# Side-chain replacements in a minibinder against a DUF4351 protein

The target is a DUF4351 domain-containing protein from the cyanobacterial order Nostocales, and the sequence used may represent a single domain of it.

Target sequence: MQQGLVAKIKHLEEENQMPFISPTEELAMERGVERGIEQGEQQLIFRQLNRRIGVIESSFIETIRTLKIDQLELLGEALLDFSTVTDLEQWLENNSEF

The binder is a helical minibinder of 89 residues.

Starting sequence: SEEEREALKRAAWRLLRRAAEEAAELGREILRERGAEEELEYLDDFMEDWMDFLRRFAEEHPEGAEKLRRFFLRRFRFYLRALLRKAAS

The predicted pose of the binder on its target:
Amino acid sequence: MQQGLVAKIKHLEEENQMPFISPTEELAMERGVERGIEQGEQQLIFRQLNRRIGVIESSFIETIRTLKIDQLELLGEALLDFSTVTDLEQWLENNSEF
Amino acid sequence: SEEEREALKRAAWRLLRRAAEEAAELGREILRERGAEEELEYLDDFMEDWMDFLRRFAEEHPEGAEKLRRFFLRRFRFYLRALLRKAAS
Repeated sequence: MQQGLVAKIKHLEEENQMPFISPTEELAMERGVERGIEQGEQQLIFRQLNRRIGVIESSFIETIRTLKIDQLELLGEALLDFSTVTDLEQWLENNSEF
Repeated sequence: SEEEREALKRAAWRLLRRAAEEAAELGREILRERGAEEELEYLDDFMEDWMDFLRRFAEEHPEGAEKLRRFFLRRFRFYLRALLRKAAS
């Protein structure tokens, strides 16, 4: 009797809790959202840089991919004043310290 | 269910699009009031890029729409202040 109740509760959670997900699944989804935001911000920065200084080399792209979200925000402000790729290079040298 | 996920995607897109459209309208009003009409092009470019991201995100991660909304509004406010600073220099 009690064994059947426990199994029934687990069964209901698995079938009727489709919008209800496990704590492990919740953590994975939240990490995916955070990664999606970070990757999207990077893509936005690349588009904005292309508008300001043209096509940028892959070495700069790889460096920008290592930046944390706070550094990306600072880059987003600074790029408004960029005229050439040299401005980007100098900014990265001054702001990508670890 | 598939129906519930599609409804979530639609709600996510509606939330994000509304936030972006309201922010853009306010930003344009502020730039015009401050005589920063040259910076309208930068704001329009910023919003064009963000709308593409918001749309794709709503499709791929609808459960994270509110988090993205807050992030977008922070980035928008920061960008708008930067445009106003540029216009004043």

The site on the target is helical. Gly36, Ile37, Gly40 and Leu44 form a nonpolar stretch, followed by a basic patch of Arg47, Arg51 and Arg52. Glu34, Glu41, Glu73 and Glu77 supply negative charge, while Leu74 and Leu80 add hydrophobic surface. The binder meets this site with its second and third helices and the loop between them.

All structures and binding effects described here come from computation, not from measurement. Each round starts from the best design so far and is compared with it.

## The edges of the interface

Round 1 modifies the binder through three replacements, tyrosine 42 to phenylalanine, glycine 64 to leucine and tyrosine 79 to phenylalanine, and its predicted affinity falls sharply. Beforehand, Tyr42 hydrogen-bonds to target Arg52, Gly64 grazes target Val33 from the loop, and Tyr79 rests against target Leu80. The variant cannot be placed reliably on the target. Lost hydroxyl groups or a crowded loop could be responsible, but the effects cannot be separated.

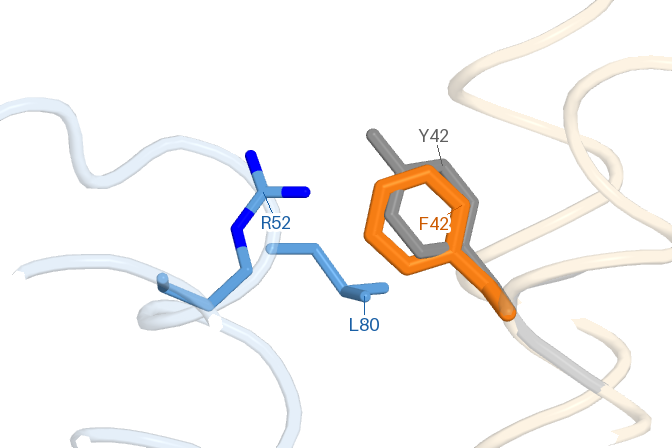
Tyrosine 42 to phenylalanine near target Arg52 and Leu80, overlaid on the earlier pose, with the old side chain gray, the new one orange and target residues blue. These views use one predicted model apiece and draw its polar contacts as dashes; the text follows the consensus of the predictions, so the two can differ.

## The third helix and the target's glutamates

In round 2, changing phenylalanine 78 to arginine is expected to make binding much tighter. Phe78 lies against target Glu77, offering a nonpolar ring to a charged group. Arg78 contacts both Glu73 and Glu77 of the target and forms salt bridges with them, which probably explains the gain. The replacement is carried forward.

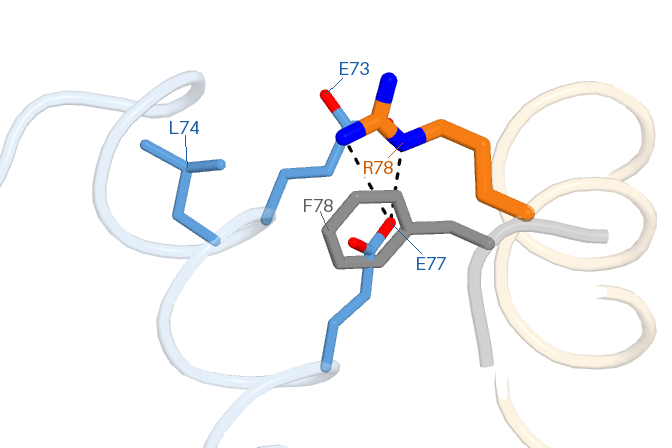
Phenylalanine 78 to arginine, with target Glu73, Leu74 and Glu77.

Given phenylalanine 71 to valine in round 3, the model expects improved binding. The ring touches target Ile37, Glu41 and Ile69, whereas valine touches only Ile37, and binder Leu68 also settles against Ile37. A compact side chain may let the helix sit more comfortably without pressing a ring against a carboxylate. Val71 is kept.

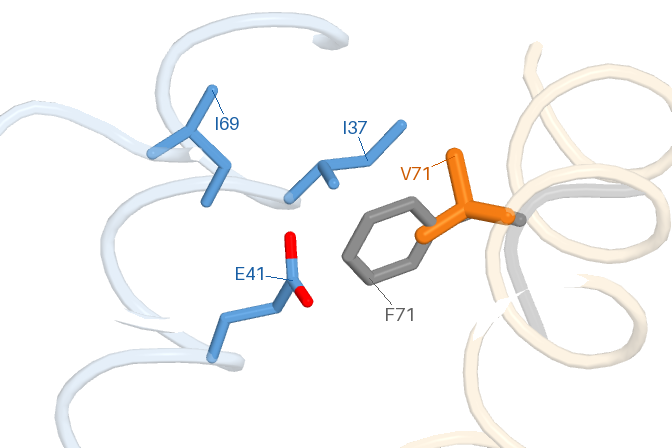
Phenylalanine 71 to valine, with target Ile37, Glu41 and Ile69.

Round 4 combines aspartate 45 to glutamine, arginine 75 to valine and arginine 78 to methionine, and engagement of the target is predicted to strengthen. Gln45, on the second helix, stays against target Arg51 without the former salt bridge. Val75 keeps contact with target Glu73 but gives up the bridge to Glu41. Met78 trades its predecessor's bridges for contact with target Glu73 and Leu74.

Elsewhere, binder Arg85 pairs with target Glu77, while binder Asp49 and Lys86 lose their contacts with target Arg47 and Asp81, respectively. New hydrophobic contact may outweigh the lost charge pairs, although no single replacement can be credited. All three are carried forward.

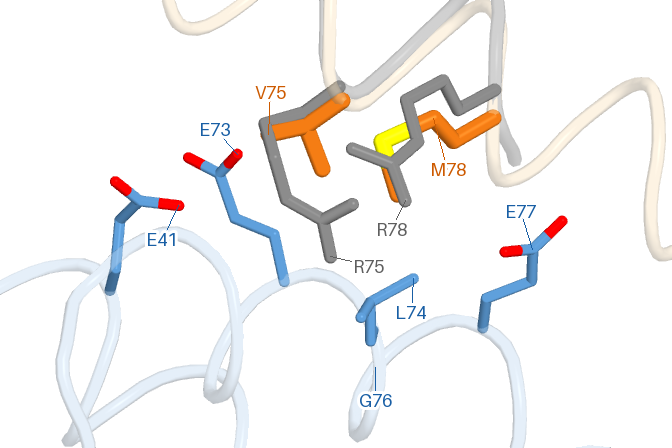
Arginine 78 to methionine and arginine 75 to valine, with target Glu41, Glu73, Leu74 and Glu77.

## The flanks of the nonpolar stretch

For round 5, phenylalanine 46 to isoleucine, the prediction in brief is much worse binding. Either side chain, on the second helix, only brushes target Gln48. Binder Met78 loses target Leu74, and binder Asp49 regains target Arg47. The direct contacts do not explain so large a loss, and the ring may instead support the binder's own fold.

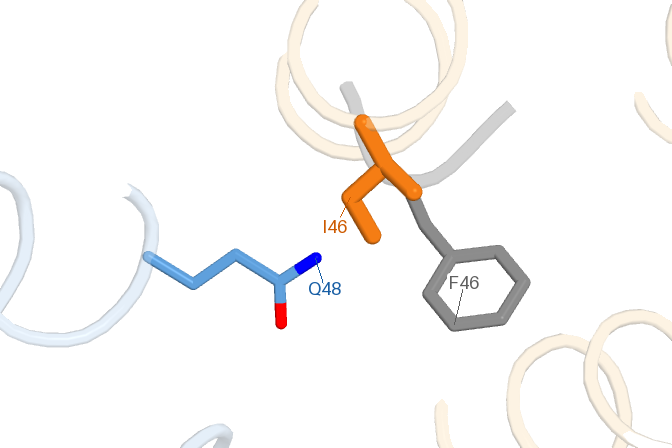
Phenylalanine 46 to isoleucine, with target Gln48.

Round 6 alters the binder through tyrosine 42 to aspartate, leucine 54 to methionine and lysine 67 to glutamate, and its computed affinity falls. Asp42 forms a salt bridge with target Arg52 in place of the ring's contacts with Arg52 and Leu80, and position 54 has no lasting target contact in either form. Glu67 still touches target Ile37 but loses the bridge to Glu34. That charge reversal is a plausible cause, though it is not isolated. A new hydrogen bond from binder Lys86 to the backbone of target Leu80 does not make up the difference.

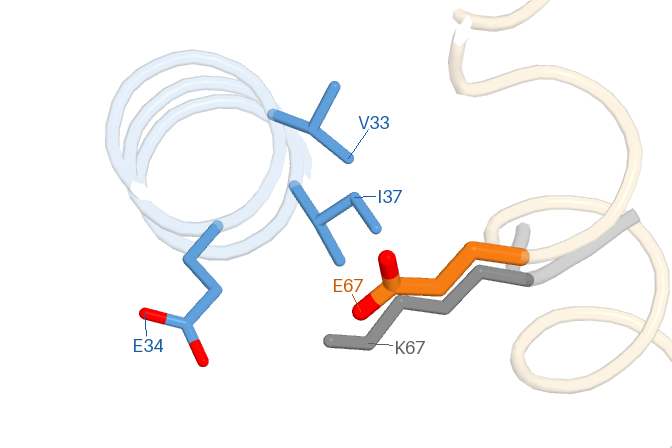
Lysine 67 to glutamate, with target Val33, Glu34 and Ile37.

## The surface around target Ile37

In round 7, changing phenylalanine 57 to tryptophan is expected to make binding much weaker. Phe57, on the second helix, covers target Gly36 and Ile37. Tryptophan keeps these contacts and reaches target Val33, but the binder's loop loses the contacts of His61 with target Gly32 and Glu63 with Val33. Despite gains elsewhere, including binder Trp50 against target Glu41, the larger ring appears to disturb the fit.

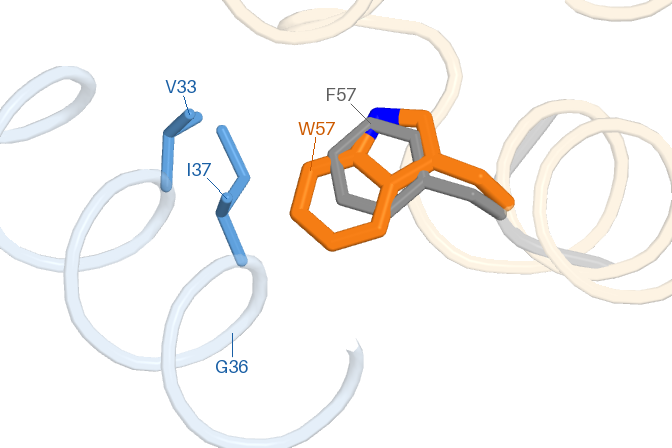
Phenylalanine 57 to tryptophan near target Val33, Gly36 and Ile37, with the old binder overlaid on the new pose.

Given phenylalanine 57 to leucine in round 8, the model expects greatly diminished binding. Leucine still meets target Gly36 and Ile37, and binder Arg56 gains a hydrogen bond to target Gln43, so the contacts alone do not account for the result. Together with round 7, it suggests that a flat ring of phenylalanine's size best fits the shallow surface left by glycine.

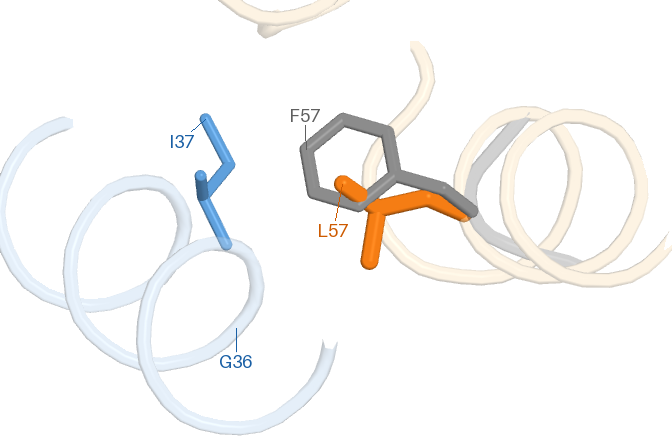
Phenylalanine 57 to leucine near target Gly36 and Ile37, with the old binder overlaid on the new pose.

In round 9, engagement of the target by the phenylalanine 53 to threonine variant is predicted to wane sharply. Phe53 spans target Ile37, Gly40 and Leu44, and the variant has no dependable binding arrangement. A short, polar side chain probably cannot fill the hollow over Gly40.

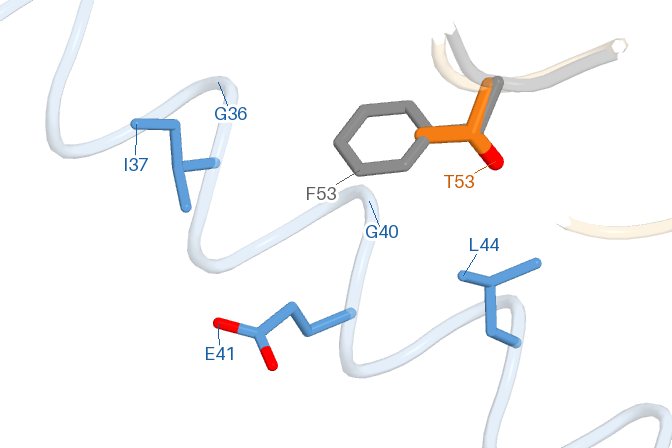
Phenylalanine 53 to threonine, overlaid on the earlier pose, with target Ile37, Gly40 and Leu44.

Round 10 brings together glutamate 25 to arginine, lysine 67 to tyrosine and valine 71 to phenylalanine, and the computed verdict is far worse. Glu25, on the first helix, makes no regular contact with the target, whereas Lys67 pairs with target Glu34 and, like Val71, touches Ile37. The variant's position is uncertain, but tyrosine cannot form that salt bridge, and two added rings may crowd Ile37.

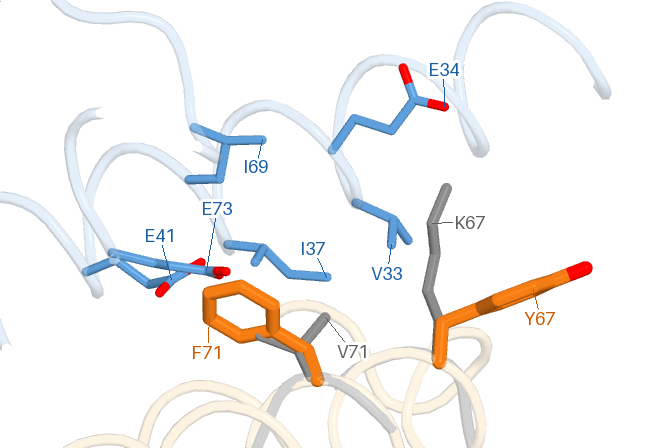
Valine 71 to phenylalanine and lysine 67 to tyrosine, overlaid on the earlier pose, with target Glu34, Ile37, Glu41 and Ile69.

Round 11 modifies the binder through valine 71 to phenylalanine alone, and its predicted affinity drops steeply. The ring reaches beyond target Ile37 to Glu41, Ile69 and Glu73, but binder His61 loses target Gly32 and binder Met78 loses target Leu74. In agreement with round 3, bulk here seems to gain local contacts at the expense of the wider fit. This replacement could by itself account for the loss in round 10.

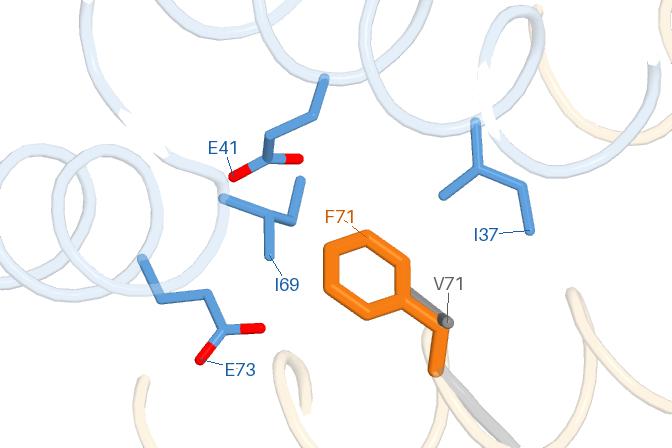
Valine 71 to phenylalanine near target Ile37, Glu41, Ile69 and Glu73, with the old binder overlaid on the new pose.

In round 12, introducing tryptophan 50 to isoleucine, lysine 67 to histidine and arginine 74 to histidine is expected to weaken binding greatly. Trp50 lies against target Leu44, while Lys67 and Arg74 pair with target Glu34 and Glu73. No trustworthy complex emerges for the variant. Histidine is mostly uncharged at neutral pH and isoleucine is much smaller than tryptophan, so any of the three could contribute.

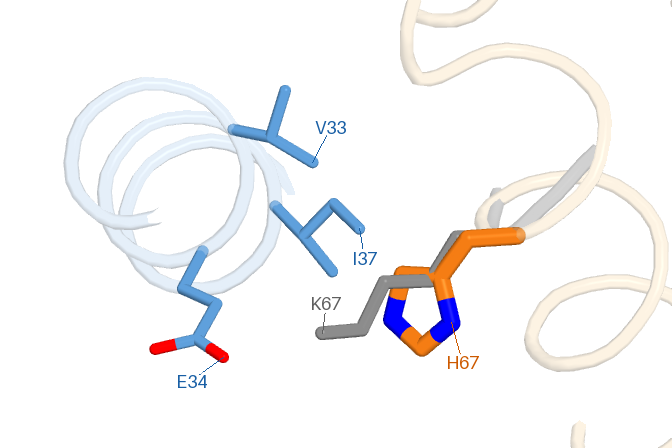
Lysine 67 to histidine, overlaid on the earlier pose, with target Val33, Glu34 and Ile37.

## The basic and acidic patches

Given tyrosine 42 to glutamine in round 13, the model expects essentially unaltered binding. Tyrosine leans on target Arg52 and Leu80, and glutamine only skims them, which suggests that the ring contributes little. The best design so far retains Tyr42.

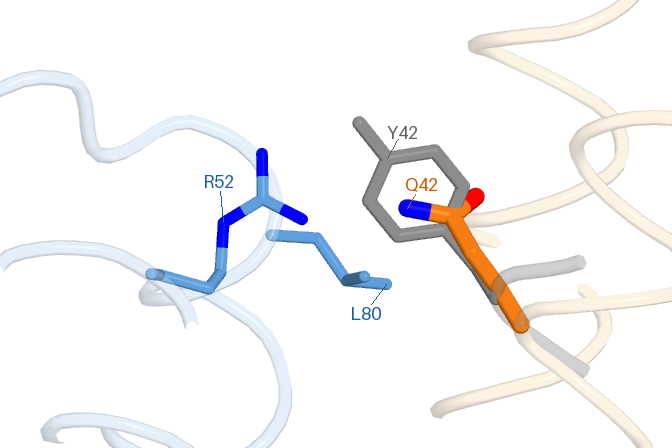
Tyrosine 42 to glutamine, with target Arg52 and Leu80.

Round 14 combines glutamine 45 to glutamate, valine 75 to glutamate and methionine 78 to arginine, and modelled engagement of the target wanes. Glu45 gains salt bridges with target Arg51 and Arg52. Arg78 pairs with target Glu77 but lacks methionine's contacts with Glu73 and Leu74. Glu75 puts a negative charge close to target Glu41 and Glu73, where valine is neutral. Since arginine at position 78 is favorable in round 2, repulsion at position 75 is a reasonable suspect, though losing methionine may also matter.

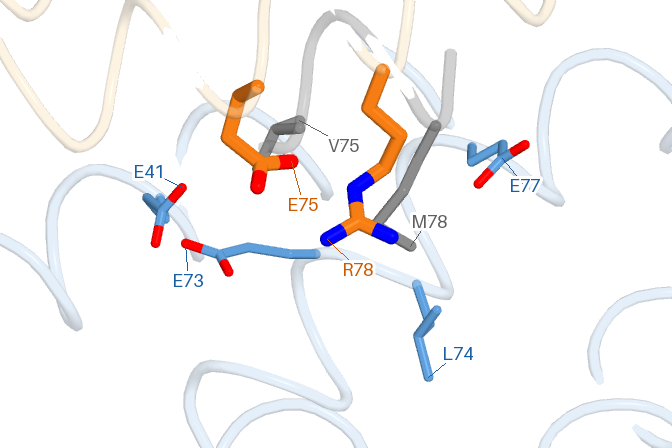
Methionine 78 to arginine and valine 75 to glutamate, with target Glu41, Glu73, Leu74 and Glu77.

For round 15, glutamine 45 to methionine, the predicted effect is roughly neutral. Both side chains lie along target Arg51, so the amide seems unnecessary for this contact. Gln45 stays.

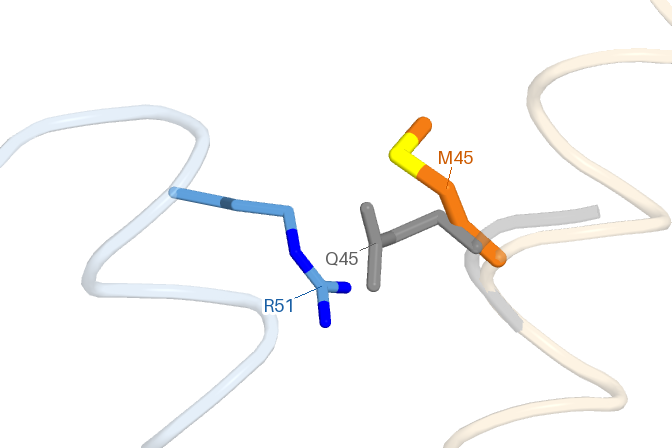
Glutamine 45 to methionine, with target Arg51.

## Both contact helices

Round 16 changes the binder through phenylalanine 57 to leucine, arginine 74 to proline and tyrosine 79 to phenylalanine, and its computed affinity falls sharply. The original residues contact target Gly36 and Ile37, Glu73, and Leu80, respectively, and the variant's contacts cannot be assigned reliably. Leu57 is already damaging alone in round 8, and proline both removes a salt-bridging charge and is likely to distort the third helix. The effect of Phe79 remains unresolved.

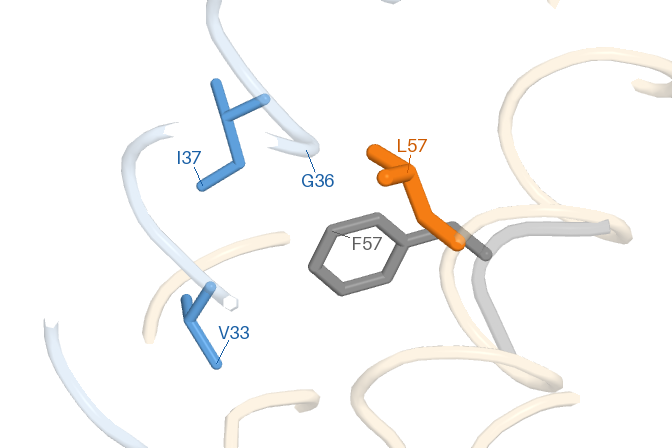
Phenylalanine 57 to leucine, overlaid on the earlier pose, with target Val33, Gly36 and Ile37.

## The whole interface

The best design overall is that of round 4, which differs from the start by Gln45, Val71, Val75 and Met78. It is predicted to bind far better than the starting design, and its interface is modelled with confidence.

Final sequence: SEEEREALKRAAWRLLRRAAEEAAELGREILRERGAEEELEYLDQFMEDWMDFLRRFAEEHPEGAEKLRRVFLRVFRMYLRALLRKAAS

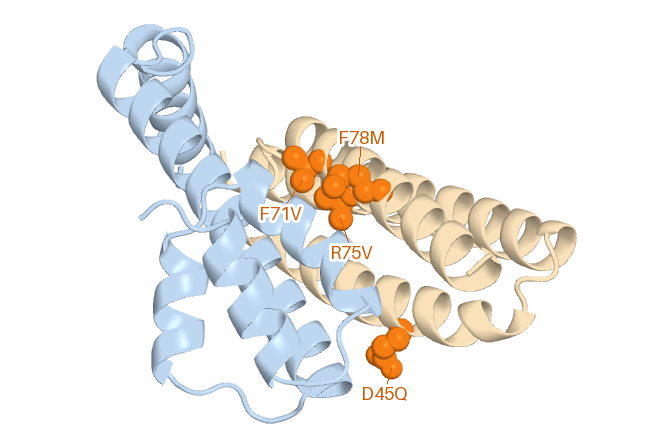
The final complex, with the target pale blue, the binder pale orange and the side chains that differ from the start shown as orange spheres.

The predictions favor a binder that fits closely over the target's nonpolar stretch. Phenylalanines at binder positions 53 and 57 cover target Gly36, Ile37, Gly40 and Leu44, with Trp50 alongside and a small hydrophobic residue at position 71. Phe46 is also favored, despite its slight contact with the target.

Toward the target's glutamates, the preferred combination is Val75 and Met78, the latter reaching target Leu74, with binder Lys67, Arg74 and Arg85 supplying salt bridges. Support for these choices comes from contacts and combined replacements, although arginine alone clearly outperforms phenylalanine at position 78. Facing the basic patch, the binder has more freedom, accepting glutamine at position 42 and methionine at position 45.

The predictions disfavor phenylalanine at binder position 71, tryptophan or leucine at 57, threonine at 53 and isoleucine at 46. With less certainty, they also argue against negative charge at 67 or 75 and proline at 74. On this target, added contacts or salt bridges do not by themselves ensure better predicted binding.